The target is a NUDIX hydrolase from a Chloroflexota bacterium.

Target sequence: MRDQNDHADHQIAAFLQQTKQGVSMAAKILSLDAAKLVRAAGGVIIRPGRGGDRVAVIHRPRYDDWTFPKGKLAADETLETAALREVEEETGFRCRLLRPLGCTAYVDRRGRDKVACYWVMEPIEGRFRISDEVDELRWIPVVDALELLTHPHDRALLHSLELQAS

Starting minibinder: PPPLSPAARAKAERRAARRLAGGEYADDDDDDDQPVYPPEERQLRIFARLLADDGGSLSDFPFFVPPPQ

Here is the predicted structure of the unmutated complex.
């Protein structure tokens, strides 16, 4: 497991270096298609707890899944503003951004390309409030979150969090 | 029926605002229940399109590839 993670980290680093150069040229071409990309932003909220840091994971009754809070950008909204807004909407916590964490990309059931970008956040104030979208929030250690999270892209995001903490 | 929380109300107002703004981009919430993880090249193209839109750089976000299914 650790050897595979270290190998994957090396490949990711080399990939990002290559992508940075190619992305500049590709970005000019792909800007014409940007309106079709679904953009979302969210957060991994961290606070101290017994036995180490805990992250907030939410349950969505519509999908019966466990995930991190996120949502789609509004018109002319920045990723940062959307992340803070969606986290507060879905968890009840007003947060501050600590640092960017990473982005995940996938295709939704309608065939749309999607990207969700996340920040590490800390809560400033508030409390969990049930909403139409979210009926439960748990503050749990990372190892428990890895077992509880439903989607591979959310688990990949947690692995990024652990790499940044080292 | 219980009143909407502030967060739920804000989400409803955002949905209404997106509808009024129009565009080809439909704003539905079904995106996460059956994700499909495309090949790495398509994931790269998705990240490239994001960066082109937001003017950001790769140094602002480490990019991660979800595990294949």
């Amino acid at each position: 497991m650790r050897d595979q993670n270290d190998h994957a980290d090396h490949q990711i680093a080399a990939f990002l270096q290559q992508t940075k150069q190619g992305v500049s040229m590709a970005a000019k071409i792909l800007s014409l298609d940007a309106a079709k990309l679904v953009r979302a932003a969210g957060g991994v909220i961290i606070r101290p707890g017994r036995g180490g840091d805990r992250v907030a994971v939410i349950h969505r009754p519509r999908y019966d899944d466990w995930t991190f809070p996120k949502g789609k950008l509004a018109a002319d909204e920045t990723l940062e503003t959307a992340a803070l807004r969606e986290v507060e909407e879905e968890t009840g916590f007003r947060c501050r951004l600590l640092r960017p964490l990473g982005c995940t990309a996938y295709v939704d059931r309608r065939g749309r390309d999607k990207v969700a970008c996340y920040w590490v956040m800390e809560p400033i104030e508030g409390r969990f409030r049930i909403s139409d979208e979210v009926d439960e929030l748990r503050w749990i250690p990372v190892v428990d979150a890895l077992e509880l999270l439903t989607h591979p892209h959310d688990r990949a995001l947690l692995h990024s969090l652990e790499l940044q903490a080292s | 029926p219980p009143p909407l929380s502030p967060a739920a109300r804000a989400k409803a107002e955002r949905r209404a605002a997106r509808r009024l703004a129009g565009g080809e981009y439909a704003d539905d919430d079904d995106d996460d229940d059956q994700p499909v993880y495309p090949p790495e090249e398509r994931q790269l193209r998705i990240f490239a399109r994001l960066l082109a839109d937001d003017g950001g750089s790769l140094s602002d976000f480490p990019f991660f590839v979800p595990p294949p299914q």

Nothing here was measured in a lab: the structures were computed, and each effect was judged from the predicted interface.

## Mutant 1: L4Q

Binder Leu4, in the N-terminal loop, had no steady contact with the target. Predicted affinity following L4Q turned out unchanged. The glutamine lay against target Ser131, apparently too peripheral a contact to matter, and the starting sequence remained the working design.

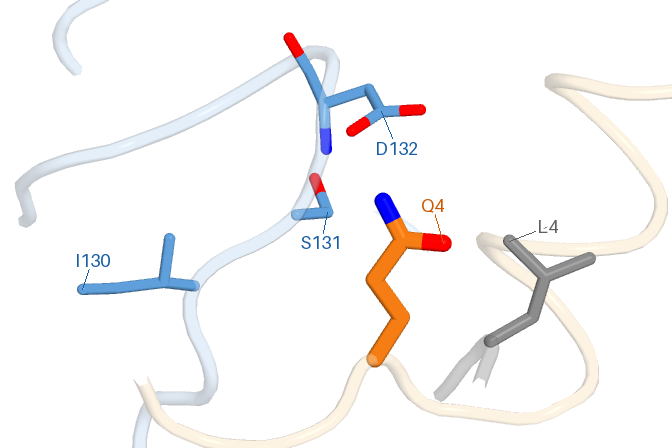
L4Q near target Ile130, Ser131 and Asp132, with the old side chain gray, the new one orange and target residues blue. The close-ups each come from a single predicted structure, whose polar contacts are dashed; the text counts only contacts that most of the models share.

## Mutant 2: A52R

Ala52, on the binder's second helix, rested against target Ala27. Applied to this binder, A52R was predicted to benefit binding, and it entered the working design. The arginine reached target Ala8, Ile12 and Leu32, so its long aliphatic stem may have covered nonpolar surface that a methyl group could not. The binder's acidic loop also traded salt bridges, with Asp33 replacing Asp32 at target Arg60, which leaves the cause uncertain.

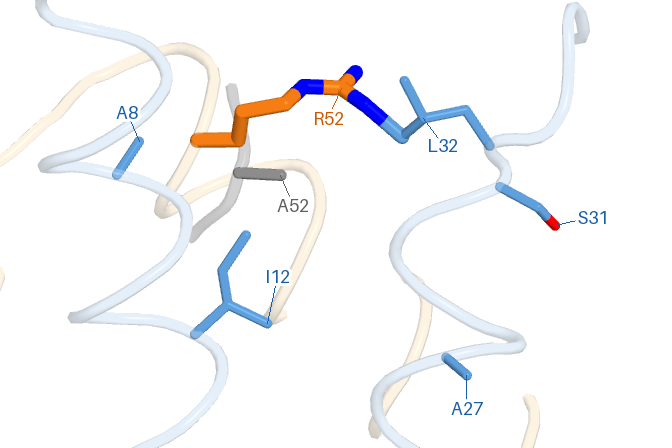
A52R with target Ala8, Ile12, Ala27 and Leu32.

## Mutant 3: I46K

Ile46, on the same binder helix, sat against Ala105, Asp113 and Val115 of the target's sheet. Introducing I46K severely compromised predicted affinity, and the edit was dropped. The complex could no longer be modelled reliably, so there were no new contacts to read. Most likely, burying a charge against alanine and valine cost more than the nearby aspartate could repay.

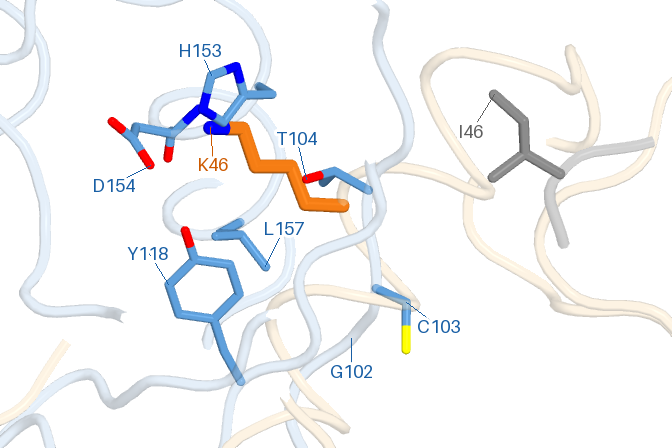
I46K laid onto the earlier design's pose, with target Cys103, Thr104, Tyr118 and His153 among the residues drawn.

## Mutant 4: F47W

Binder Phe47 lay across target Cys103, Thr104, Ala105 and Val115. F47W likely disfavored complex formation, and the phenylalanine stayed. Tryptophan kept those partners and added target Thr19 and Val23, but binder Ile46 lost target Val115, and binder Tyr37 lost its hydrogen bond to the target's His153 backbone. I suspect the larger ring pushed its neighbors out of place.

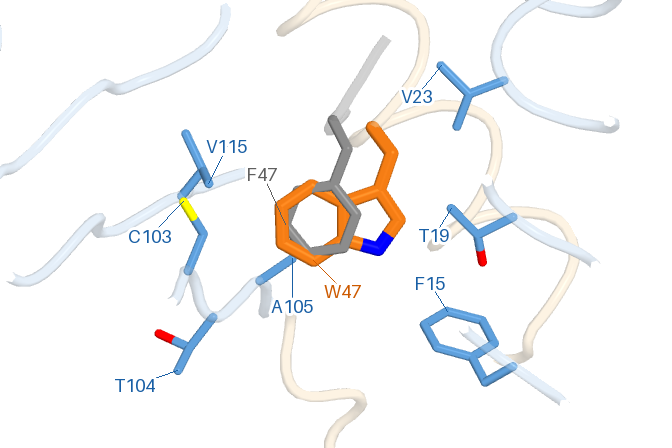
F47W with target Thr19, Val23, Cys103, Thr104, Ala105 and Val115.

## Mutant 5: D30S

Asp30, in the binder's acidic loop, only grazed target Arg62 and Lys72. The predicted outcome of D30S for engagement of the target was no change, so it was not kept. Serine met target Arg62 and made a backbone hydrogen bond with Tyr63. This particular negative charge seemed dispensable.

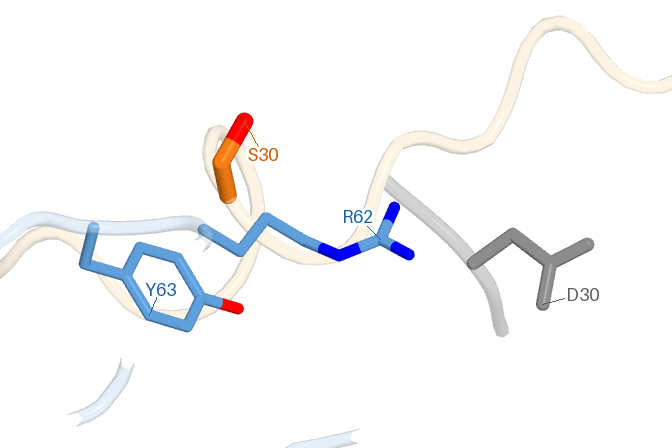
D30S beside target Arg62 and Tyr63, with the old binder laid onto the new pose.

## Mutant 6: L44H

Leu44, on the binder's second helix, touched target Phe15. The computed verdict on L44H was an equivalent binder, and the working design stood. Histidine lay against target Thr19, Gly22 and Val23 instead, apparently exchanging one modest contact patch for another.

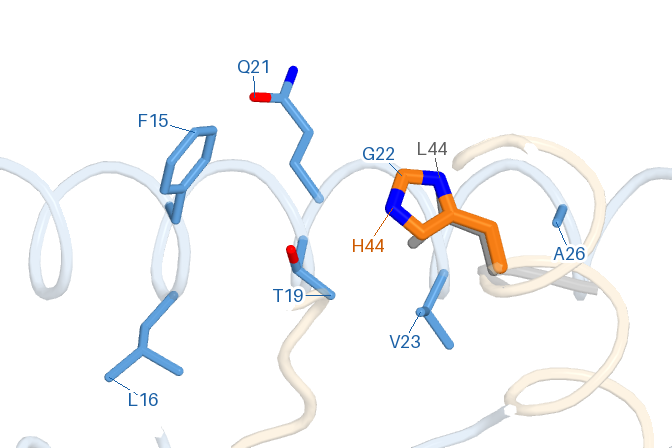
L44H with target Phe15, Thr19, Gly22 and Val23.

## Mutant 7: L51F

Binder Leu51, two turns further along, also touched target Phe15. Modelled affinity following L51F came out about the same, and leucine was retained. The new ring found no steady partner, which suggests that the original contact contributed little.

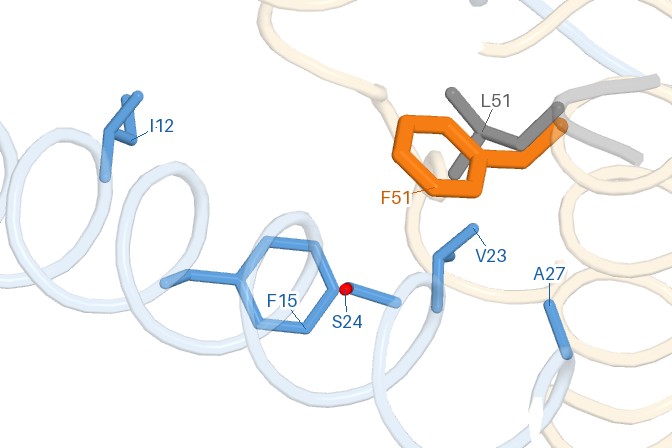
L51F near target Ile12, Phe15, Val23 and Ala27.

## Mutant 8: S57N

Ser57, at the end of that binder helix, just brushed target Glu80. S57N was predicted to be neutral for binding and was set aside. Asparagine made no lasting contact, as one might expect of a polar swap at the rim.

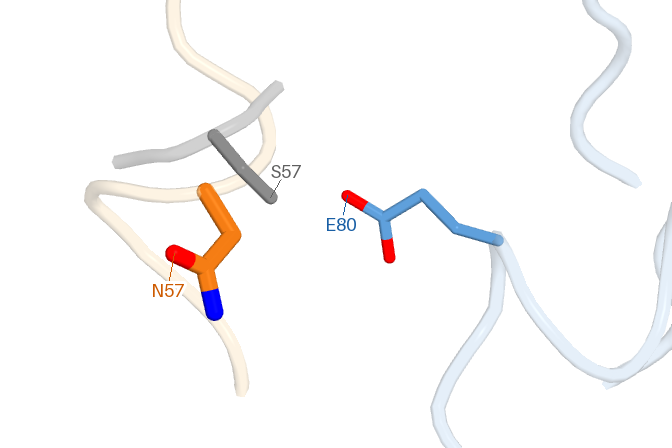
S57N near target Glu80.

## Mutant 9: I46M/D60G/P62T

Binder Ile46 touched target Ala105, Asp113 and Val115, while Asp60, in the loop after the helix, had no steady partner. Pro62, in the binder's short strand, lay on target Leu101 and Gly102 and made a backbone hydrogen bond with Cys103. Introduced together, I46M/D60G/P62T improved predicted affinity, and all three joined the working design.

Met46 contacted target Leu37, Ala105, Tyr106 and Asp113, and Gly60 grazed target Pro100 and Leu101. Thr62 paired its backbone with both Leu101 and Cys103 of the target. Threonine has the amide hydrogen that proline lacks, so better strand pairing is a plausible explanation. So are the reach of an uncharged, flexible methionine and the freedom glycine gives a turn. No edit was tested alone, so none can take the credit.

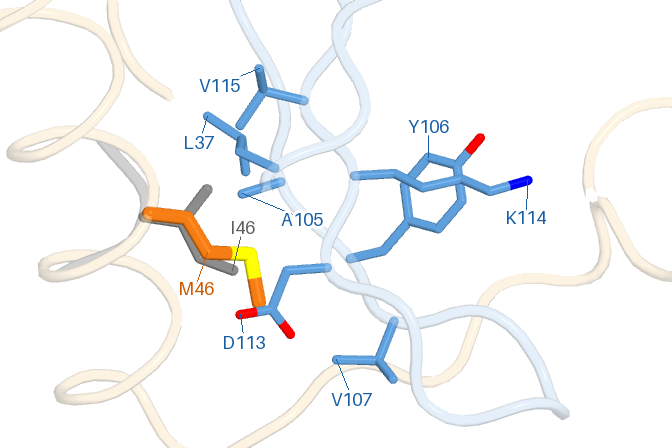
I46M with target Leu37, Ala105, Tyr106, Asp113 and Val115.

## Mutant 10: F61E

Phe61, just before the binder's strand, nestled among target Pro100, Leu101, Gly102, Cys103, Cys117 and Trp119. In the prediction, F61E strongly disfavored complex formation, and it was discarded. Glutamate kept only a glancing contact with target Pro100, and binder Phe47 and Leu51 came away from target Phe15. A carboxylate is costly to strip of water, and this nonpolar pocket presumably offered nothing in return.

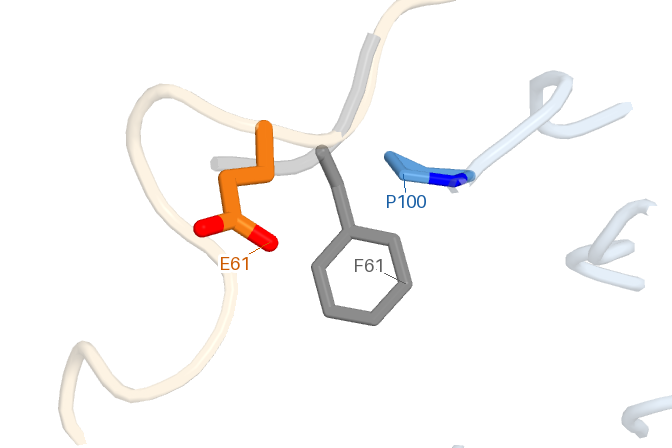
F61E near target Pro100, with the old binder laid onto the new pose.

## Mutant 11: Y25W

Tyr25, in the loop ahead of the binder's acidic stretch, had no steady partner on the target. Y25W brought no predicted change in engagement and was not adopted. Tryptophan stayed clear of the target too, so its extra surface apparently went unused.

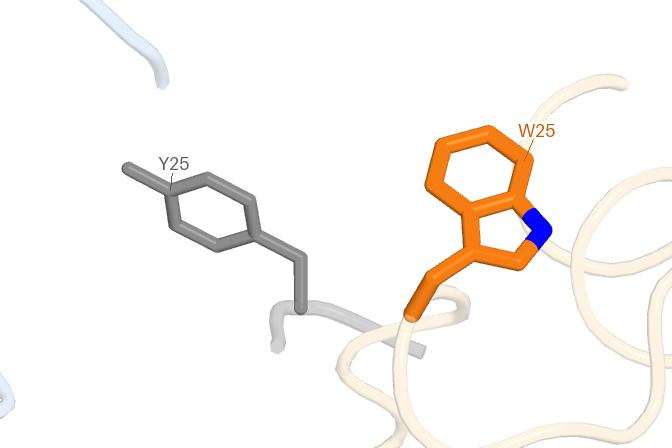
Y25W, with the old binder laid onto the new pose and no target residue close enough to draw.

## Mutant 12: P66I

Pro66, in the binder's C-terminal tail, touched target His153. The computed verdict on P66I was an improved binder, and it became the working design. Isoleucine kept target His153 and added Pro152. A branched hydrophobic side chain probably covered the start of this target helix more fully, though releasing proline's backbone constraint may also have helped.

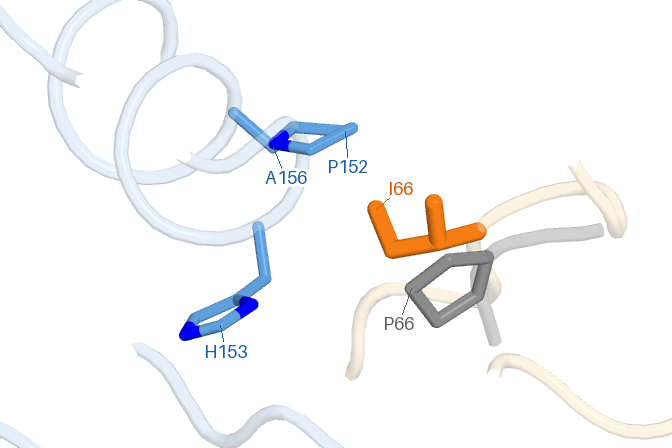
P66I with target Pro152, His153 and Ala156.

## Mutant 13: D29E/P35V/L50F

In the binder's long loop, Asp29 skimmed target Arg110, and Pro35 sat against target Tyr106, His151 and His153. On the second helix, Leu50 touched target Arg39 and Val115. Predicted affinity following D29E/P35V/L50F turned out lower, and none of the edits was kept.

The pose shifted. Glu29 came close to the like charge of target Glu133, Val35 lacked the contact with target His151, and Phe50 spread onto target Leu37, Leu79 and Cys117. Repulsion, a looser loop or crowding by the ring could each be responsible, and this mutant could not separate them.

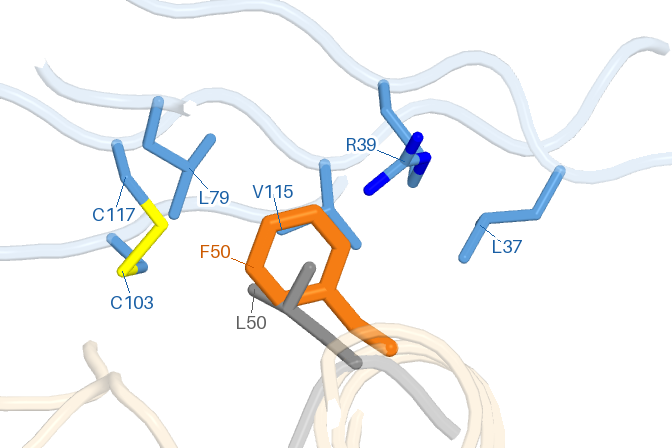
L50F with target Leu37, Arg39, Leu79, Val115 and Cys117.

## Mutant 14: K11R

Lys11, on the binder's first helix, had only a marginal contact with target Glu133. Applied to this binder, K11R was predicted to be neutral, and lysine stayed. Arginine formed no steady contact despite the target glutamates nearby, suggesting that the position was only loosely engaged.

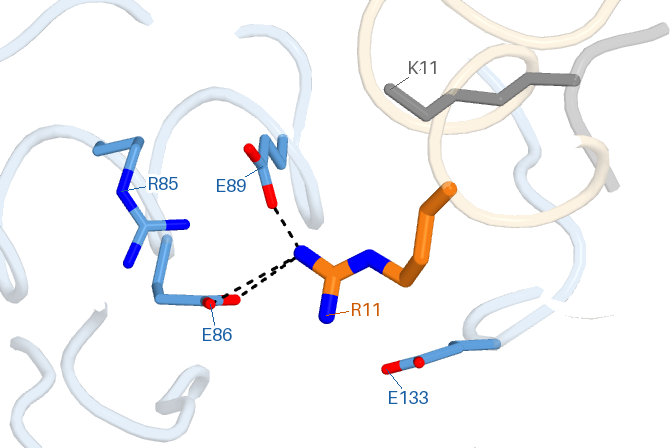
K11R near target Arg85, Glu86, Glu89 and Glu133, with the old binder laid onto the new pose.

## Mutant 15: F61M

Binder Phe61 still occupied the pocket formed by target Pro100 through Cys103, Cys117 and Trp119. Introducing F61M conserved predicted affinity, so the working design was left alone. Methionine held all these partners except Cys117. Set beside the glutamate result, this suggests that the pocket needed a sizeable nonpolar side chain, though not necessarily an aromatic one.

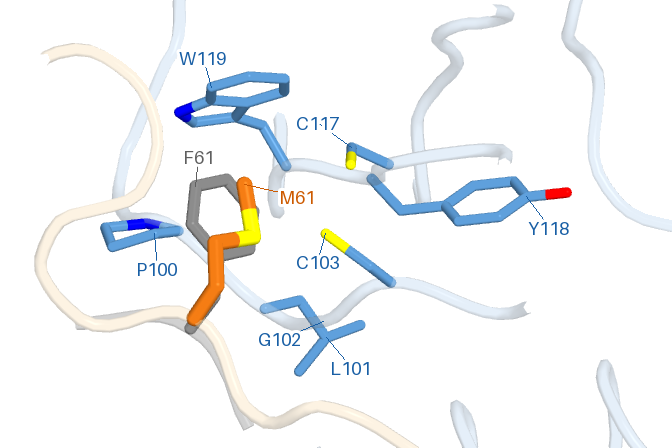
F61M with target Pro100, Leu101, Gly102, Cys103, Cys117 and Trp119.

## Mutant 16: L4Q

Binder Leu4 remained without a steady partner when this edit was tried on the updated working design. L4Q likely left complex formation unaffected and was again passed over. This time glutamine hydrogen-bonded to target Asp132, but an exposed bond competing with water is often worth little.

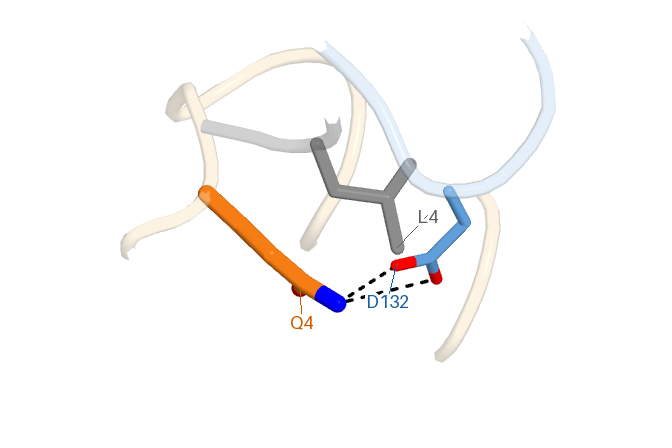
L4Q beside target Asp132, with the old binder laid onto the new pose.

## Mutant 17: P2A/L4K/L44H

Binder Pro2 and Leu4 made no steady target contact, and Leu44 touched target Phe15. The predicted outcome of P2A/L4K/L44H was no change in engagement, and the set was not carried forward. Ala2 and Lys4 stayed free, while His44 grazed target Val23. Although the pose shifted, the result agreed with the tolerance already seen at binder positions 4 and 44.

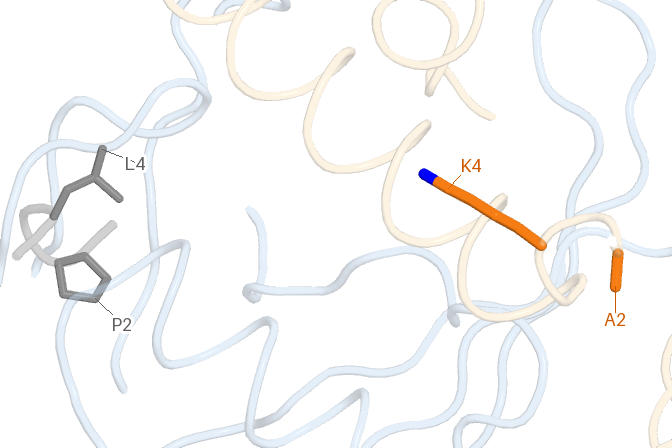
P2A and L4K, with the old binder laid onto the new pose and no target residue close enough to draw.

## Mutant 18: Y25D

Binder Tyr25 was still clear of the target. Y25D was computed to give an equivalent binder, and tyrosine was retained. Aspartate found no partner either. With both a larger ring and a small acid tolerated, this position appeared to lie outside the interface.

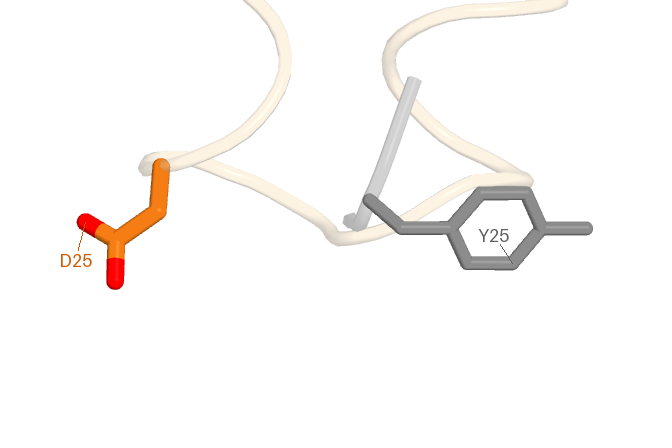
Y25D, with the old binder laid onto the new pose and no target residue close enough to draw.

## Mutant 19: D30S/D53R/F61M

Binder Asp30 and, on the second helix, Asp53 had no steady partners, while Phe61 filled its pocket by target Trp119. Predicted affinity following D30S/D53R/F61M was essentially unchanged, and the working design stood. Ser30 touched target Tyr63, and Met61 again held the pocket apart from Cys117. Arg53 approached the like charge of target Arg39 without an evident net penalty. D30S and F61M had each been neutral alone, so D53R probably mattered little as well.

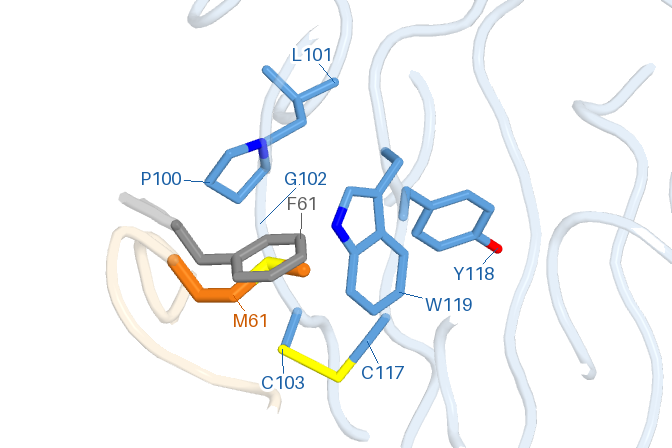
F61M, within the combined mutant, with target Pro100, Leu101, Gly102, Cys103, Cys117 and Trp119.

## What the predictions favor

The best design was mutant 12, which carried I46M/A52R/D60G/P62T/P66I and was predicted to bind far better than the start, with a confidently modelled interface.

Final sequence: PPPLSPAARAKAERRAARRLAGGEYADDDDDDDQPVYPPEERQLRMFARLLRDDGGSLSGFTFFVIPPQ

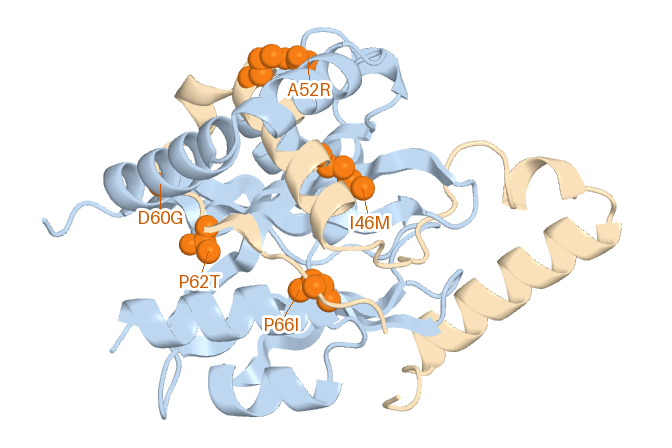
The final complex, with the target pale blue, the binder pale orange and the side chains that differ from the start as orange spheres.

The predictions favor nonpolar coverage of the target's sheet around Cys103, Ala105 and Val115. Binder position 46 suited isoleucine or methionine, and position 47 suited phenylalanine better than tryptophan. Position 61 accepted phenylalanine or methionine in the pocket by target Trp119. Next to it, binder Thr62 and Phe64 paired their backbones with the target's edge strand at Leu101 and Cys103. Toward the margins, the predictions favor isoleucine at 66, against target Pro152 and His153, and arginine at 52, which in the final model hydrogen-bonded to the target's Leu30 backbone.

Other contacts in that model were never tested on their own. Binder Asp33 formed salt bridges with target Arg60, Lys70 and Lys114, and binder Pro35 and Tyr37 lay against target Tyr106 and His153. Binder Arg42 paired with target Asp113, and binder Asp54 with target Arg39.

Little was gained at binder positions 4, 11, 25, 30, 44, 51 or 57. The predictions argue against extra bulk at 47, against the D29E/P35V/L50F combination and, most strongly, against putting a charge into the hydrophobic sites at 46 and 61.